# A Minibinder for a Thioredoxin-like Fold Protein, One Mutation at a Time

The target is the thioredoxin-like fold domain-containing protein from Thiomicrospira, and the binder is a minibinder of 74 residues.

Target sequence: MFKKWIAMLLAVGFLAGCDQKAQASLLPEMDNFHFVAQQAREKNIPIMIMFTAYHCEFCSQVDAAVLTPMMRGGLYDGYAMYMRKVSTDNSRQIVFSPSESLSKFDFARMYRADITPTVIFVDWRGLPVAEPLVGSMDVQLYAAMIHQRLNVAYERIGNPMRLPVNPEQMRRPLP

Starting binder, the first working design: DDDDDDDDEVKEALLFLVIFLRRLLYYADDDDDEDAIDDVKEYYLNRYGNNPKAKAIIIIIVKFFKKILKKIKQ

Here is the predicted structure of the unmutated complex.
Amino acid sequence: MFKKWIAMLLAVGFLAGCDQKAQASLLPEMDNFHFVAQQAREKNIPIMIMFTAYHCEFCSQVDAAVLTPMMRGGLYDGYAMYMRKVSTDNSRQIVFSPSESLSKFDFARMYRADITPTVIFVDWRGLPVAEPLVGSMDVQLYAAMIHQRLNVAYERIGNPMRLPVNPEQMRRPLP
Amino acid sequence: DDDDDDDDEVKEALLFLVIFLRRLLYYADDDDDEDAIDDVKEYYLNRYGNNPKAKAIIIIIVKFFKKILKKIKQ
């Protein structure tokens, strides 16, 4: 046991000294709205789009605390809604239809998403089907506000699905 | 002043409405096309509801797109 505990202390000190990096976002950047919209039409679920920017601190907080956990949990993307982000300062265009591409800046302007974050809920046509979430809000309330918007969207698109008012109850299979 | 702001809103409404309606023409099947166009019309009328020039343009453009849709579906 001559130097093993020294190596163990150095290993512990090394791990304790590691800064836990912010988790990488799992919220996909959307370059092709038309493709996502075709899938949303097939499943009759809405599309959630967060308009963001590279240096938007509150966007990063909402993504890390709410949207990426929703993606990781596997109960939302492809089932309750499609979840995507659009970076308004990204230079790539977004495919809106087979014959039409827009800058991501102009795509955000179509929805009056002048502030980041702005979260919209659209159907396969690209029509808003619930009120947006605009600007900074209490991050702890964000999941509940998303559930409320989705329940309005389901009614608008004729989907009988309903999410619980309390997001902590989301573990159950949906009808 | 007020007229300049109204004219900017009319241009914005025209640009985005046309882009939106052109997308709907791609999905011109027989069953739900007019309902989809009417839903877009309602959205834009609510968005620009306080601008009489924009409302008039929305109605005209939607009527024109419904005509195009009927021609495609014949």
């Amino acid at each position: 046991m001559f130097k093993k505990w020294i190596a163990m202390l150095l290993a512990v000190g090394f791990l304790a000294g590691c800064d836990q990096k912010a988790q990488a976002s799992l919220l996909p950047e959307m370059d092709n709205f038309h493709f996502v919209a075709q899938q949303a039409r097939e499943k009759n679920i809405p599309i959630m789009i967060m308009f963001t920017a590279y240096h938007c601190e509150f966007c990063s907080q909402v993504d890390a605390a709410v949207l990426t956990p929703m993606m990781r949990g596997g109960l939302y993307d492809g089932y309750a809604m499609y979840m995507r982000k659009v970076s308004t300062d990204n230079s790539r265009q977004i495919v809106f239809s087979p014959s039409e591409s827009l800058s991501k800046f102009d795509f955000a302007r179509m929805y009056r998403a002048d502030i980041t974050p702005t979260v919209i809920f659209v159907d396969w046509r690209g029509l808003p089907v619930a009120e947006p979430l605009v600007g900074s809000m209490d991050v702890q309330l964000y999941a509940a506000m998303i559930h409320q918007r989705l329940n309005v969207a389901y009614e608008r698109i004729g989907n009988p699905m309903r999410l619980p008012v309390n997001p902590e109850q989301m573990r159950r299979p949906l009808p | 002043d007020d007229d300049d702001d109204d004219d900017d809103e009319v241009k914005e409404a025209l640009l985005f409405l046309v882009i939106f309606l052109r997308r709907l023409l791609y999905y011109a099947d027989d069953d739900d096309d007019e309902d989809a166009i009417d839903d877009v019309k309602e959205y834009y009328l609510n968005r620009y509801g306080n601008n009489p020039k924009a409302k008039a343009i929305i109605i005209i453009i939607v009527k024109f797109f419904k005509k195009i849709l009927k021609k495609i579906k014949q």

The structures and the binding outcomes below are all computed by a model; none of them has been measured in an assay.

## Arg23Met

Model output for Arg23Met, a mutation in the binder's first helix: impaired binding to the target. In the working design, the binder's Arg23 does several jobs at once. It lies against the target's Phe33, Phe96 and Ser97, hydrogen-bonds to His34, and reaches the backbone of Phe96 and Trp124. Met23 still touches Phe96 and Ser97, and adds Arg125, but every one of those hydrogen bonds is gone. A new bond from the backbone of the binder's Arg47 to the target's Arg112 does not make up for it in the prediction. The likely reason is polarity: methionine can fill space here but cannot replace arginine's hydrogen bonds. Arg23 stays.

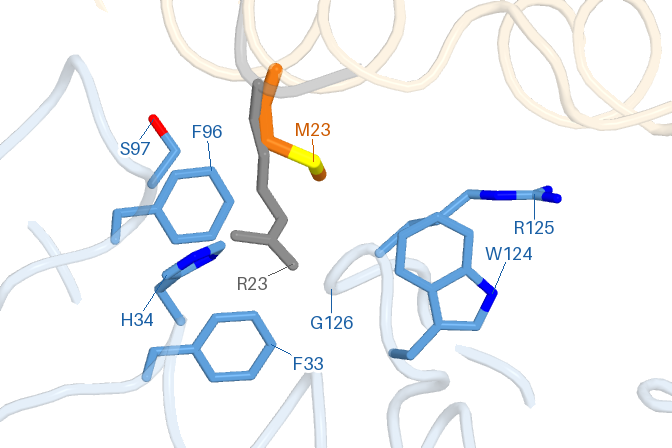
Arg23Met in close-up, with the old side chain in gray, the new one in orange and target residues, including His34, Phe96 and Trp124, in blue. Each close-up shows one of several predicted models, with close polar atoms joined by dashes; the description keeps to bonds found in a majority of the models.

## Tyr26Glu

In the Tyr26Glu variant, recognition of the target is predicted to equal that of the working design. Tyr26 is also in the first helix, where its ring rests on the target's His34 and Pro98. Glu26 gives up both contacts and forms a hydrogen bond with Ser99 instead. Nearby, the binder's Arg23 loses its hydrogen bond to His34. One plausible reading is that the new polar contact roughly offsets the lost packing, so that this spot accepts either kind of side chain. With no predicted gain, the mutation is not carried forward.

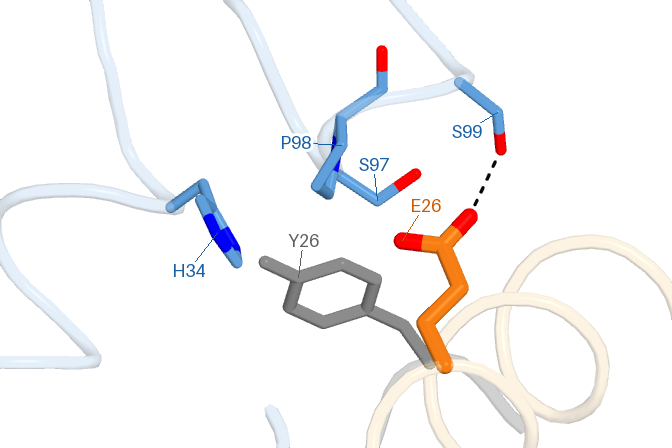
Tyr26Glu in close-up, with the target's His34, Ser97, Pro98 and Ser99.

## Phe20Glu

The binder is changed by Phe20Glu, in the middle of the first helix. What follows for binding, according to the model, is no net effect. That is surprising on paper. Phe20 packs against five target residues: Phe96, Met110, Tyr111, Gly126 and Leu127. Glu20 makes only glancing contact with Phe96, Met110, Arg125 and Gly126. Other binder residues shift, however. Glu9 forms a salt bridge with the target's Arg112, and Tyr26 packs on Ser97 and hydrogen-bonds to the backbone of Ser99. These gains may compensate for the lost ring, though the contacts alone cannot prove it. The working design keeps Phe20.

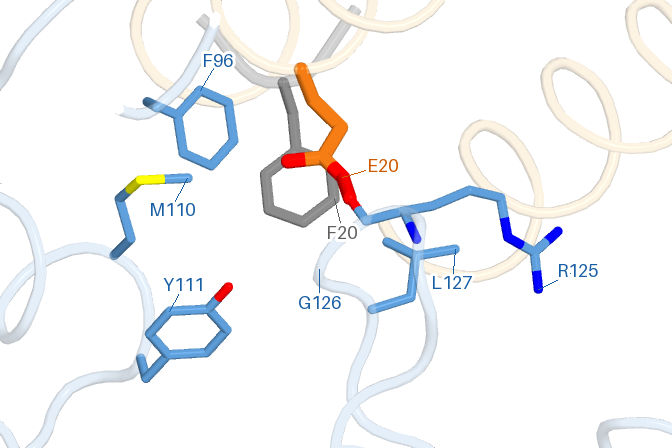
Phe20Glu in close-up, with target residues including Phe96, Met110, Tyr111 and Leu127.

## Glu12Gln

In the presence of Glu12Gln, predicted binding to the target appears unaffected. Glu12 sits near the start of the first helix and forms a salt bridge with the target's Arg112. Glutamine is almost the same size but carries no charge, and Gln12 hydrogen-bonds to Arg109 instead. The binder's Glu9 now forms the salt bridge with Arg112, and Tyr27 packs on Arg41. Since a neighboring acid takes over the pairing with Arg112, the charge at position 12 itself may be dispensable. The candidate is set aside and Glu12 remains.

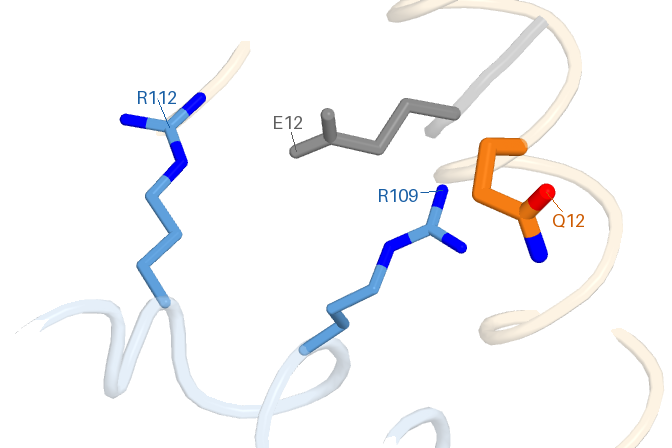
Glu12Gln in close-up, with the target's Arg109 and Arg112.

## Arg23Glu

If Arg23Glu is introduced into the binder, the model expects binding to the target to weaken by a large margin. This candidate returns to position 23 and reverses its charge. The packing on Phe33 and Phe96 disappears, as do the hydrogen bonds to His34 and to the backbone of Phe96 and Trp124. All that Glu23 keeps is a hydrogen bond to Ser97. Glu9 again pairs with Arg112, which clearly does not rescue the prediction. Glutamate is shorter than arginine and negatively charged, so it probably supplies neither the reach nor the charge that suits this site. Arg23 is retained.

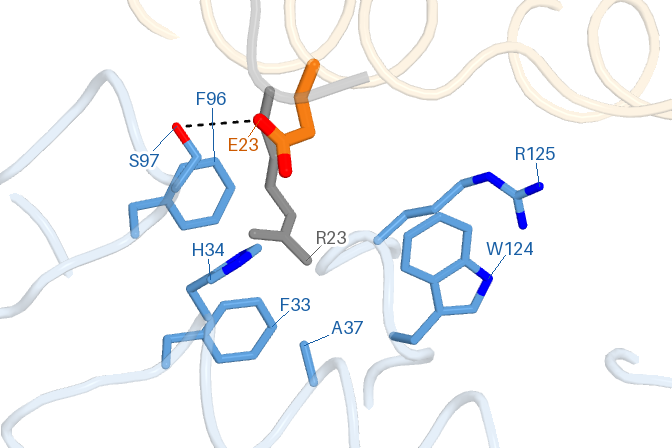
Arg23Glu in close-up, with target residues including Phe33, His34, Phe96, Ser97 and Trp124.

## Arg23Tyr

When Arg23Tyr is modeled, the complex with the target is destabilized. Tyrosine looks like a reasonable compromise, being large, aromatic and able to hydrogen-bond. Indeed, Tyr23 packs on the target's Phe33, Phe96, Ser97, Trp124 and Arg125, and keeps a hydrogen bond to the backbone of Trp124. What it lacks are the bonds to His34 and to the backbone of Phe96. Good packing, then, does not seem to be enough at position 23. Met, Glu and Tyr all lose arginine's positive charge and most or all of its hydrogen bonds, and all three are predicted to bind less well. The working design is unchanged.

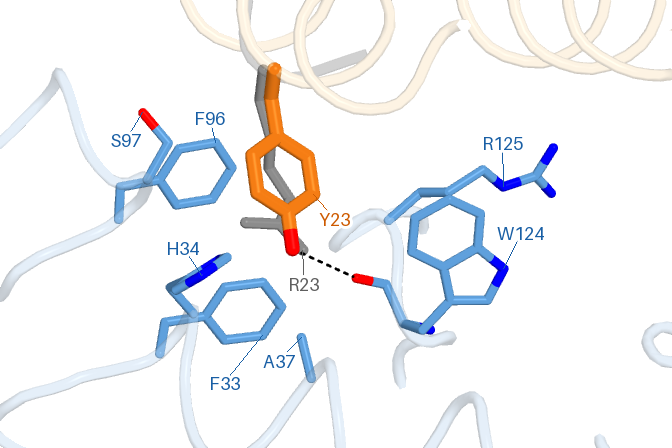
Arg23Tyr in close-up, with target residues including Phe33, His34, Phe96, Trp124 and Arg125.

## Tyr26Ser

Model output for Tyr26Ser: unaltered binding to the target. Here the ring that rested on the target's His34 and Pro98 is cut down to a small polar side chain, and Ser26 has no lasting contact with the target at all. Together with the glutamate tried earlier, this suggests that Tyr26 adds little to predicted binding, even though it touches the target. A contact seen in a model is not necessarily one the complex depends on. Tyr26 nevertheless stays, as the replacement offers no predicted advantage.

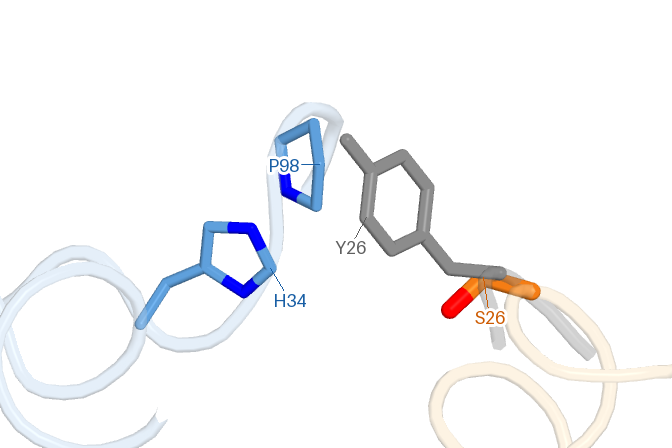
Tyr26Ser in close-up, with the target's His34 and Pro98.

## Asp39Arg

In the Asp39Arg variant, recognition of the target is predicted to be improved over the working design. Position 39 is in the second helix, where Asp39 packs on the target's Arg125 and forms a salt bridge with it. Arg39 turns to other partners: a salt bridge with Asp123, packing on Leu127 and a hydrogen bond to the backbone of Pro128. Meanwhile, the binder's Asp33 takes over the salt bridge with Arg125, and Phe16 adds a contact with Asp106. A longer, positively charged side chain probably helps by reaching this new set of partners while another acid serves Arg125. Asp39Arg is carried forward, and every candidate from here on contains Arg39.

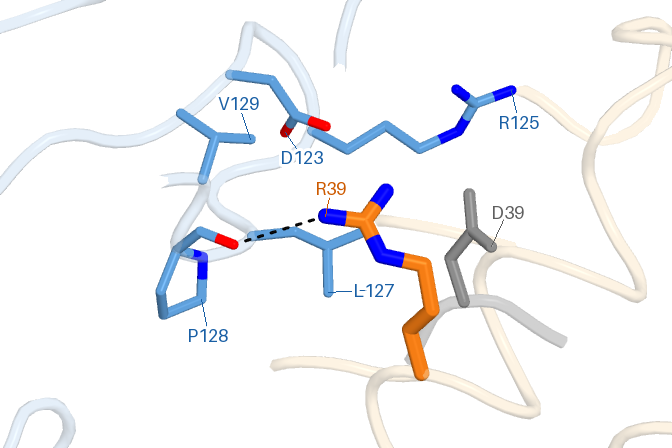
Asp39Arg in close-up, with the target's Asp123, Arg125, Leu127, Pro128 and Val129.

## Phe16Leu

The binder is changed by Phe16Leu, in the first helix. What follows for predicted binding is impairment. Phe16 packs on the target's Asp106, Arg109 and Met110, and Leu16 touches the same three residues, so a list of contacts at this position shows no difference. Elsewhere, Ile19 gains packing on Met110, while Tyr26 leaves His34 and Arg47 loses its hydrogen bond to the backbone of Met110. Leucine is smaller and has no aromatic ring, so it may simply fill this site less well. Phe16 stays.

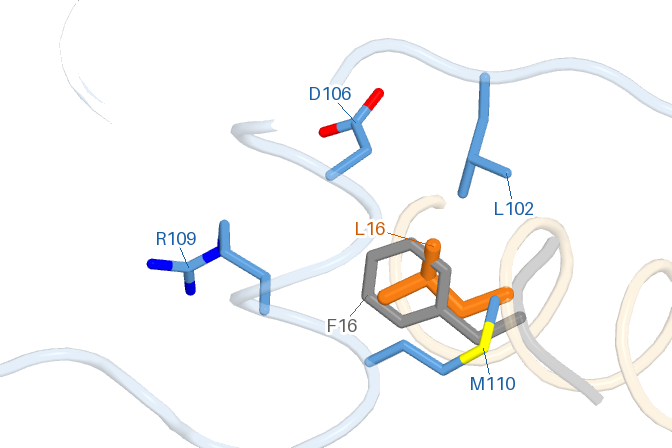
Phe16Leu in close-up, with the target's Leu102, Asp106, Arg109 and Met110.

## Glu12Trp

In the presence of Glu12Trp, predicted binding to the target appears diminished. In the current working design, Glu12 forms its salt bridge with the target's Arg109. Trp12 packs on that same arginine but cannot pair with its charge. The binder's Arg47 also loses its hydrogen bonds to the backbone of Arg109 and Met110. Because the uncharged Gln12 was predicted to be neutral in the earlier background, loss of charge alone is a weak explanation. The bulk of tryptophan may be the greater problem. Glu12 is kept.

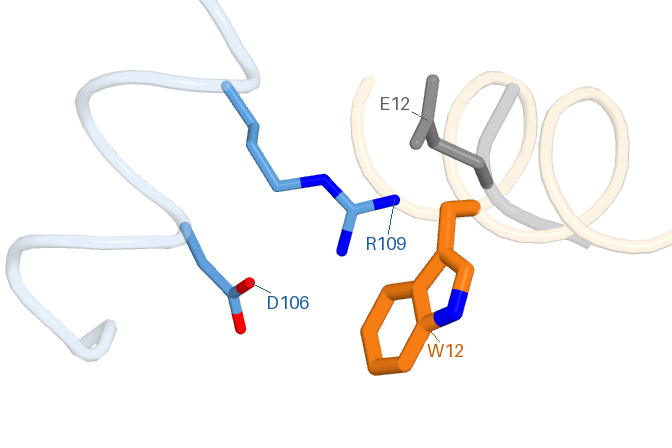
Glu12Trp in close-up, with the target's Asp106 and Arg109.

## Tyr27His

If Tyr27His is introduced into the binder, predicted binding to the target will stay about the same. Tyr27, toward the end of the first helix, hydrogen-bonds to the target's His34 and packs on His34, Arg41 and Trp124. His27 keeps only the packing on Trp124. Both side chains are aromatic, and that shared contact may be the part that matters, though the model gives no direct proof. The mutation is not adopted.

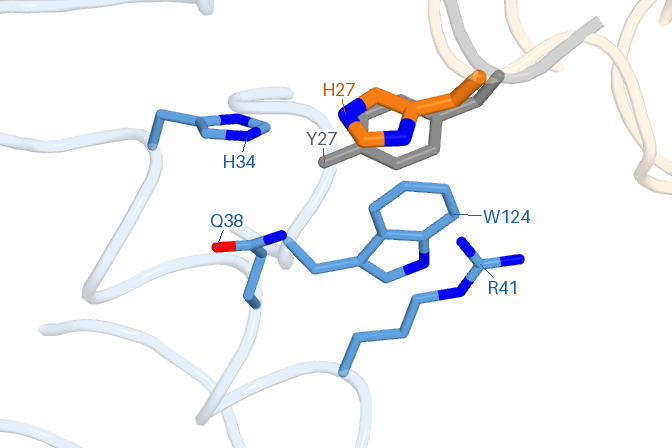
Tyr27His in close-up, with the target's His34, Gln38, Arg41 and Trp124.

## Arg22Lys

When Arg22Lys is modeled, the complex with the target is unaffected. Arg22, in the first helix, forms a salt bridge with the target's Glu100. Lys22 forms the same salt bridge and packs on Glu100 as well. This is a conservative swap: both side chains are long and positively charged, which is probably all that an acidic partner requires. Arg22 remains in the working design.

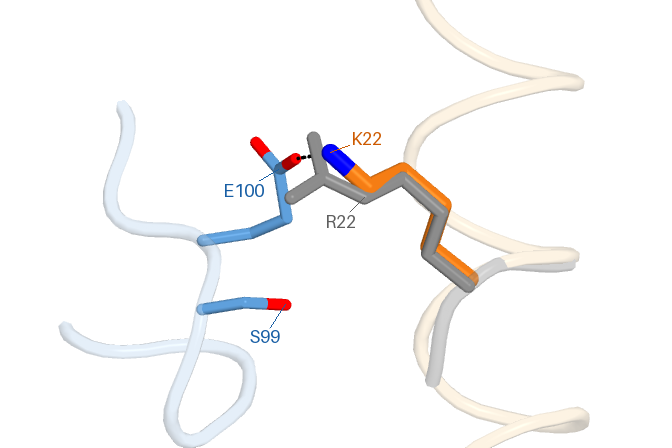
Arg22Lys in close-up, with the target's Ser99 and Glu100.

## Arg39Met

Model output for Arg39Met: impaired binding to the target. This candidate tests the newly acquired Arg39. Met39 still packs on the target's Leu127, but the salt bridge with Asp123 and the hydrogen bond to the backbone of Pro128 are gone. Two other binder contacts also vanish: Tyr27 packing on His34, and the salt bridge from Asp33 to Arg125. Since methionine keeps the greasy contact and loses the polar ones, arginine's charge and hydrogen bonding are probably part of its value here. Arg39 is retained.

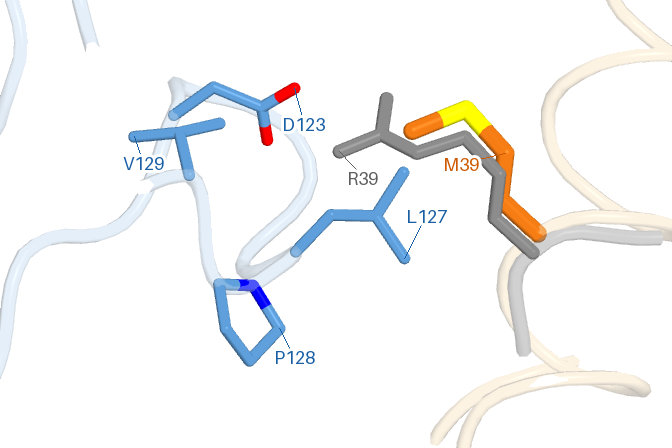
Arg39Met in close-up, with the target's Asp123, Leu127, Pro128 and Val129.

## Leu24Tyr

In the Leu24Tyr variant, recognition of the target is predicted to be poorer than in the working design. Leu24, in the first helix, packs on the target's Arg125, and so does Tyr24. The differences lie nearby. Arg23 loses a hydrogen bond to the backbone of Arg125, while Tyr26 gives up His34 for Ser97 and Ser99. Tyrosine's extra size may disturb these neighbors, but the contacts do not settle the matter. Leu24 stays.

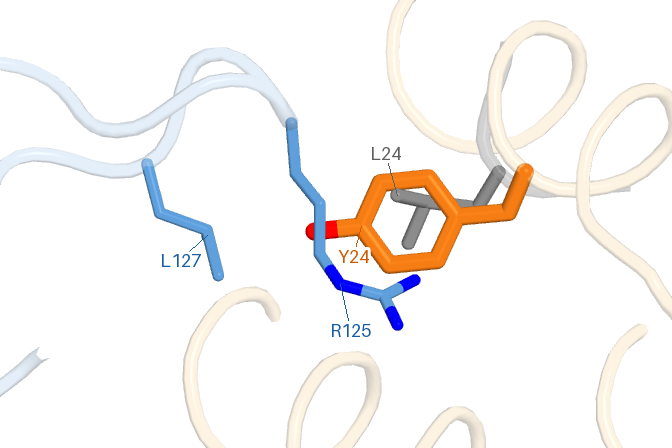
Leu24Tyr in close-up, with the target's Arg125 and Leu127.

## Phe16Ala

The binder is changed by Phe16Ala. What follows for predicted binding is severe impairment. Ala16 keeps only a contact with the target's Met110, losing Asp106 and Arg109; added packing of Ile19 on Met110 does not compensate. Leucine at this position was predicted to be worse than phenylalanine, and alanine, smaller still, falls far short. Both results fit a site that needs a large hydrophobic side chain. Phe16 is kept.

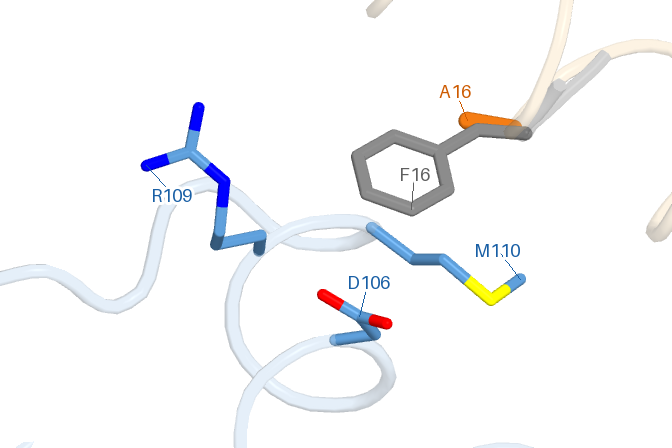
Phe16Ala in close-up, with the target's Asp106, Arg109 and Met110.

## Tyr43Phe

In the presence of Tyr43Phe, predicted binding to the target appears enhanced. Tyr43, in the second helix, packs on the target's Pro128. The mutation removes only a hydroxyl group, and Phe43 packs on both Pro128 and Tyr111. Around it, the binder's Arg23 and Asp30 gain packing on Arg125, and Tyr44 hydrogen-bonds to the backbone of Met110. A less polar ring probably suits these neighbors better. Tyr43Phe joins Asp39Arg in the working design.

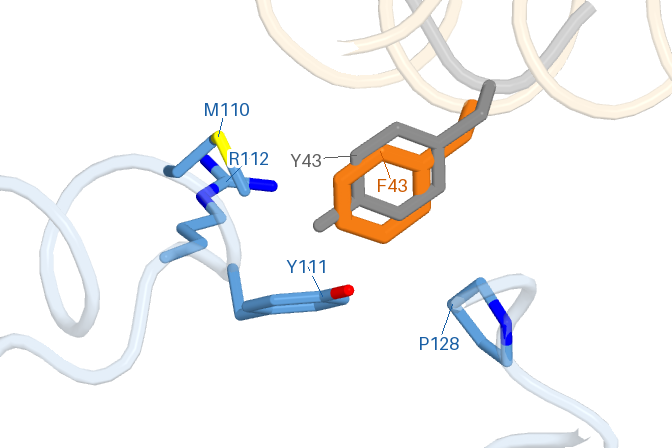
Tyr43Phe in close-up, with the target's Met110, Tyr111, Arg112 and Pro128.

## Asp30Glu

If Asp30Glu is introduced into the binder, predicted binding to the target will stay about the same. Asp30 lies in the loop between the helices, packing on the target's Arg125 and forming a salt bridge with it. Glu30 keeps the packing, adds Trp124, and moves its salt bridge to Arg41. The charge is preserved and still finds a basic partner, which may explain the neutral result. Asp30 stays.

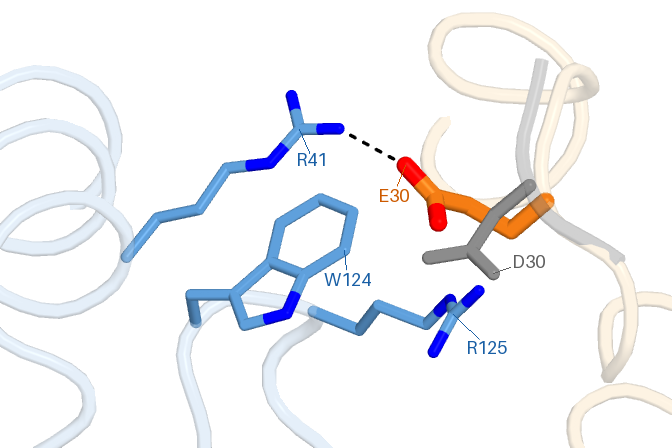
Asp30Glu in close-up, with the target's Arg41, Trp124 and Arg125.

## The best design

The overall best is the starting binder with Asp39Arg and Tyr43Phe. It is predicted to bind far better than the start, and its modeled interface is confident.

Final binder: DDDDDDDDEVKEALLFLVIFLRRLLYYADDDDDEDAIDRVKEFYLNRYGNNPKAKAIIIIIVKFFKKILKKIKQ

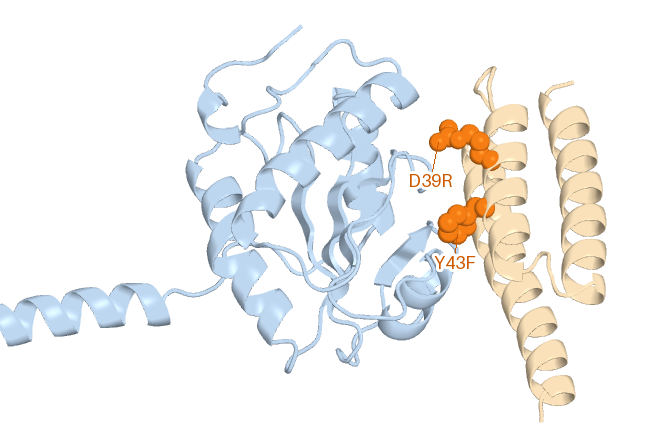
The whole final complex, with the target in pale blue, the binder in pale orange, and the side chains that differ from the start, Arg39 and Phe43, as orange spheres.

## What this target wants from a binder

The predictions favor a first helix built around two side chains. Position 16 calls for a large aromatic against the target's Asp106, Arg109 and Met110, since both smaller replacements are predicted to lose binding. Position 23 calls for arginine, which combines packing with hydrogen bonds around His34, Phe96 and Trp124; a greasy, aromatic or acidic substitute does worse, and the acidic one does worst.

On the second helix, they favor arginine at 39 and phenylalanine at 43. The exact partners of Arg39 are less certain: in the final model it keeps Leu127 and the backbone of Pro128, but no longer pairs with Asp123 and sits close to the like-charged Arg156.

Charge matching helps elsewhere. A basic residue at 22 suits Glu100, and an acid at 30 suits the target's arginines. Positions 26 and 27 appear tolerant, as does 20, despite its many contacts; these are places to vary for other reasons. The predictions advise against tryptophan at 12, tyrosine at 24, and any trade of Arg23's hydrogen bonds for packing alone.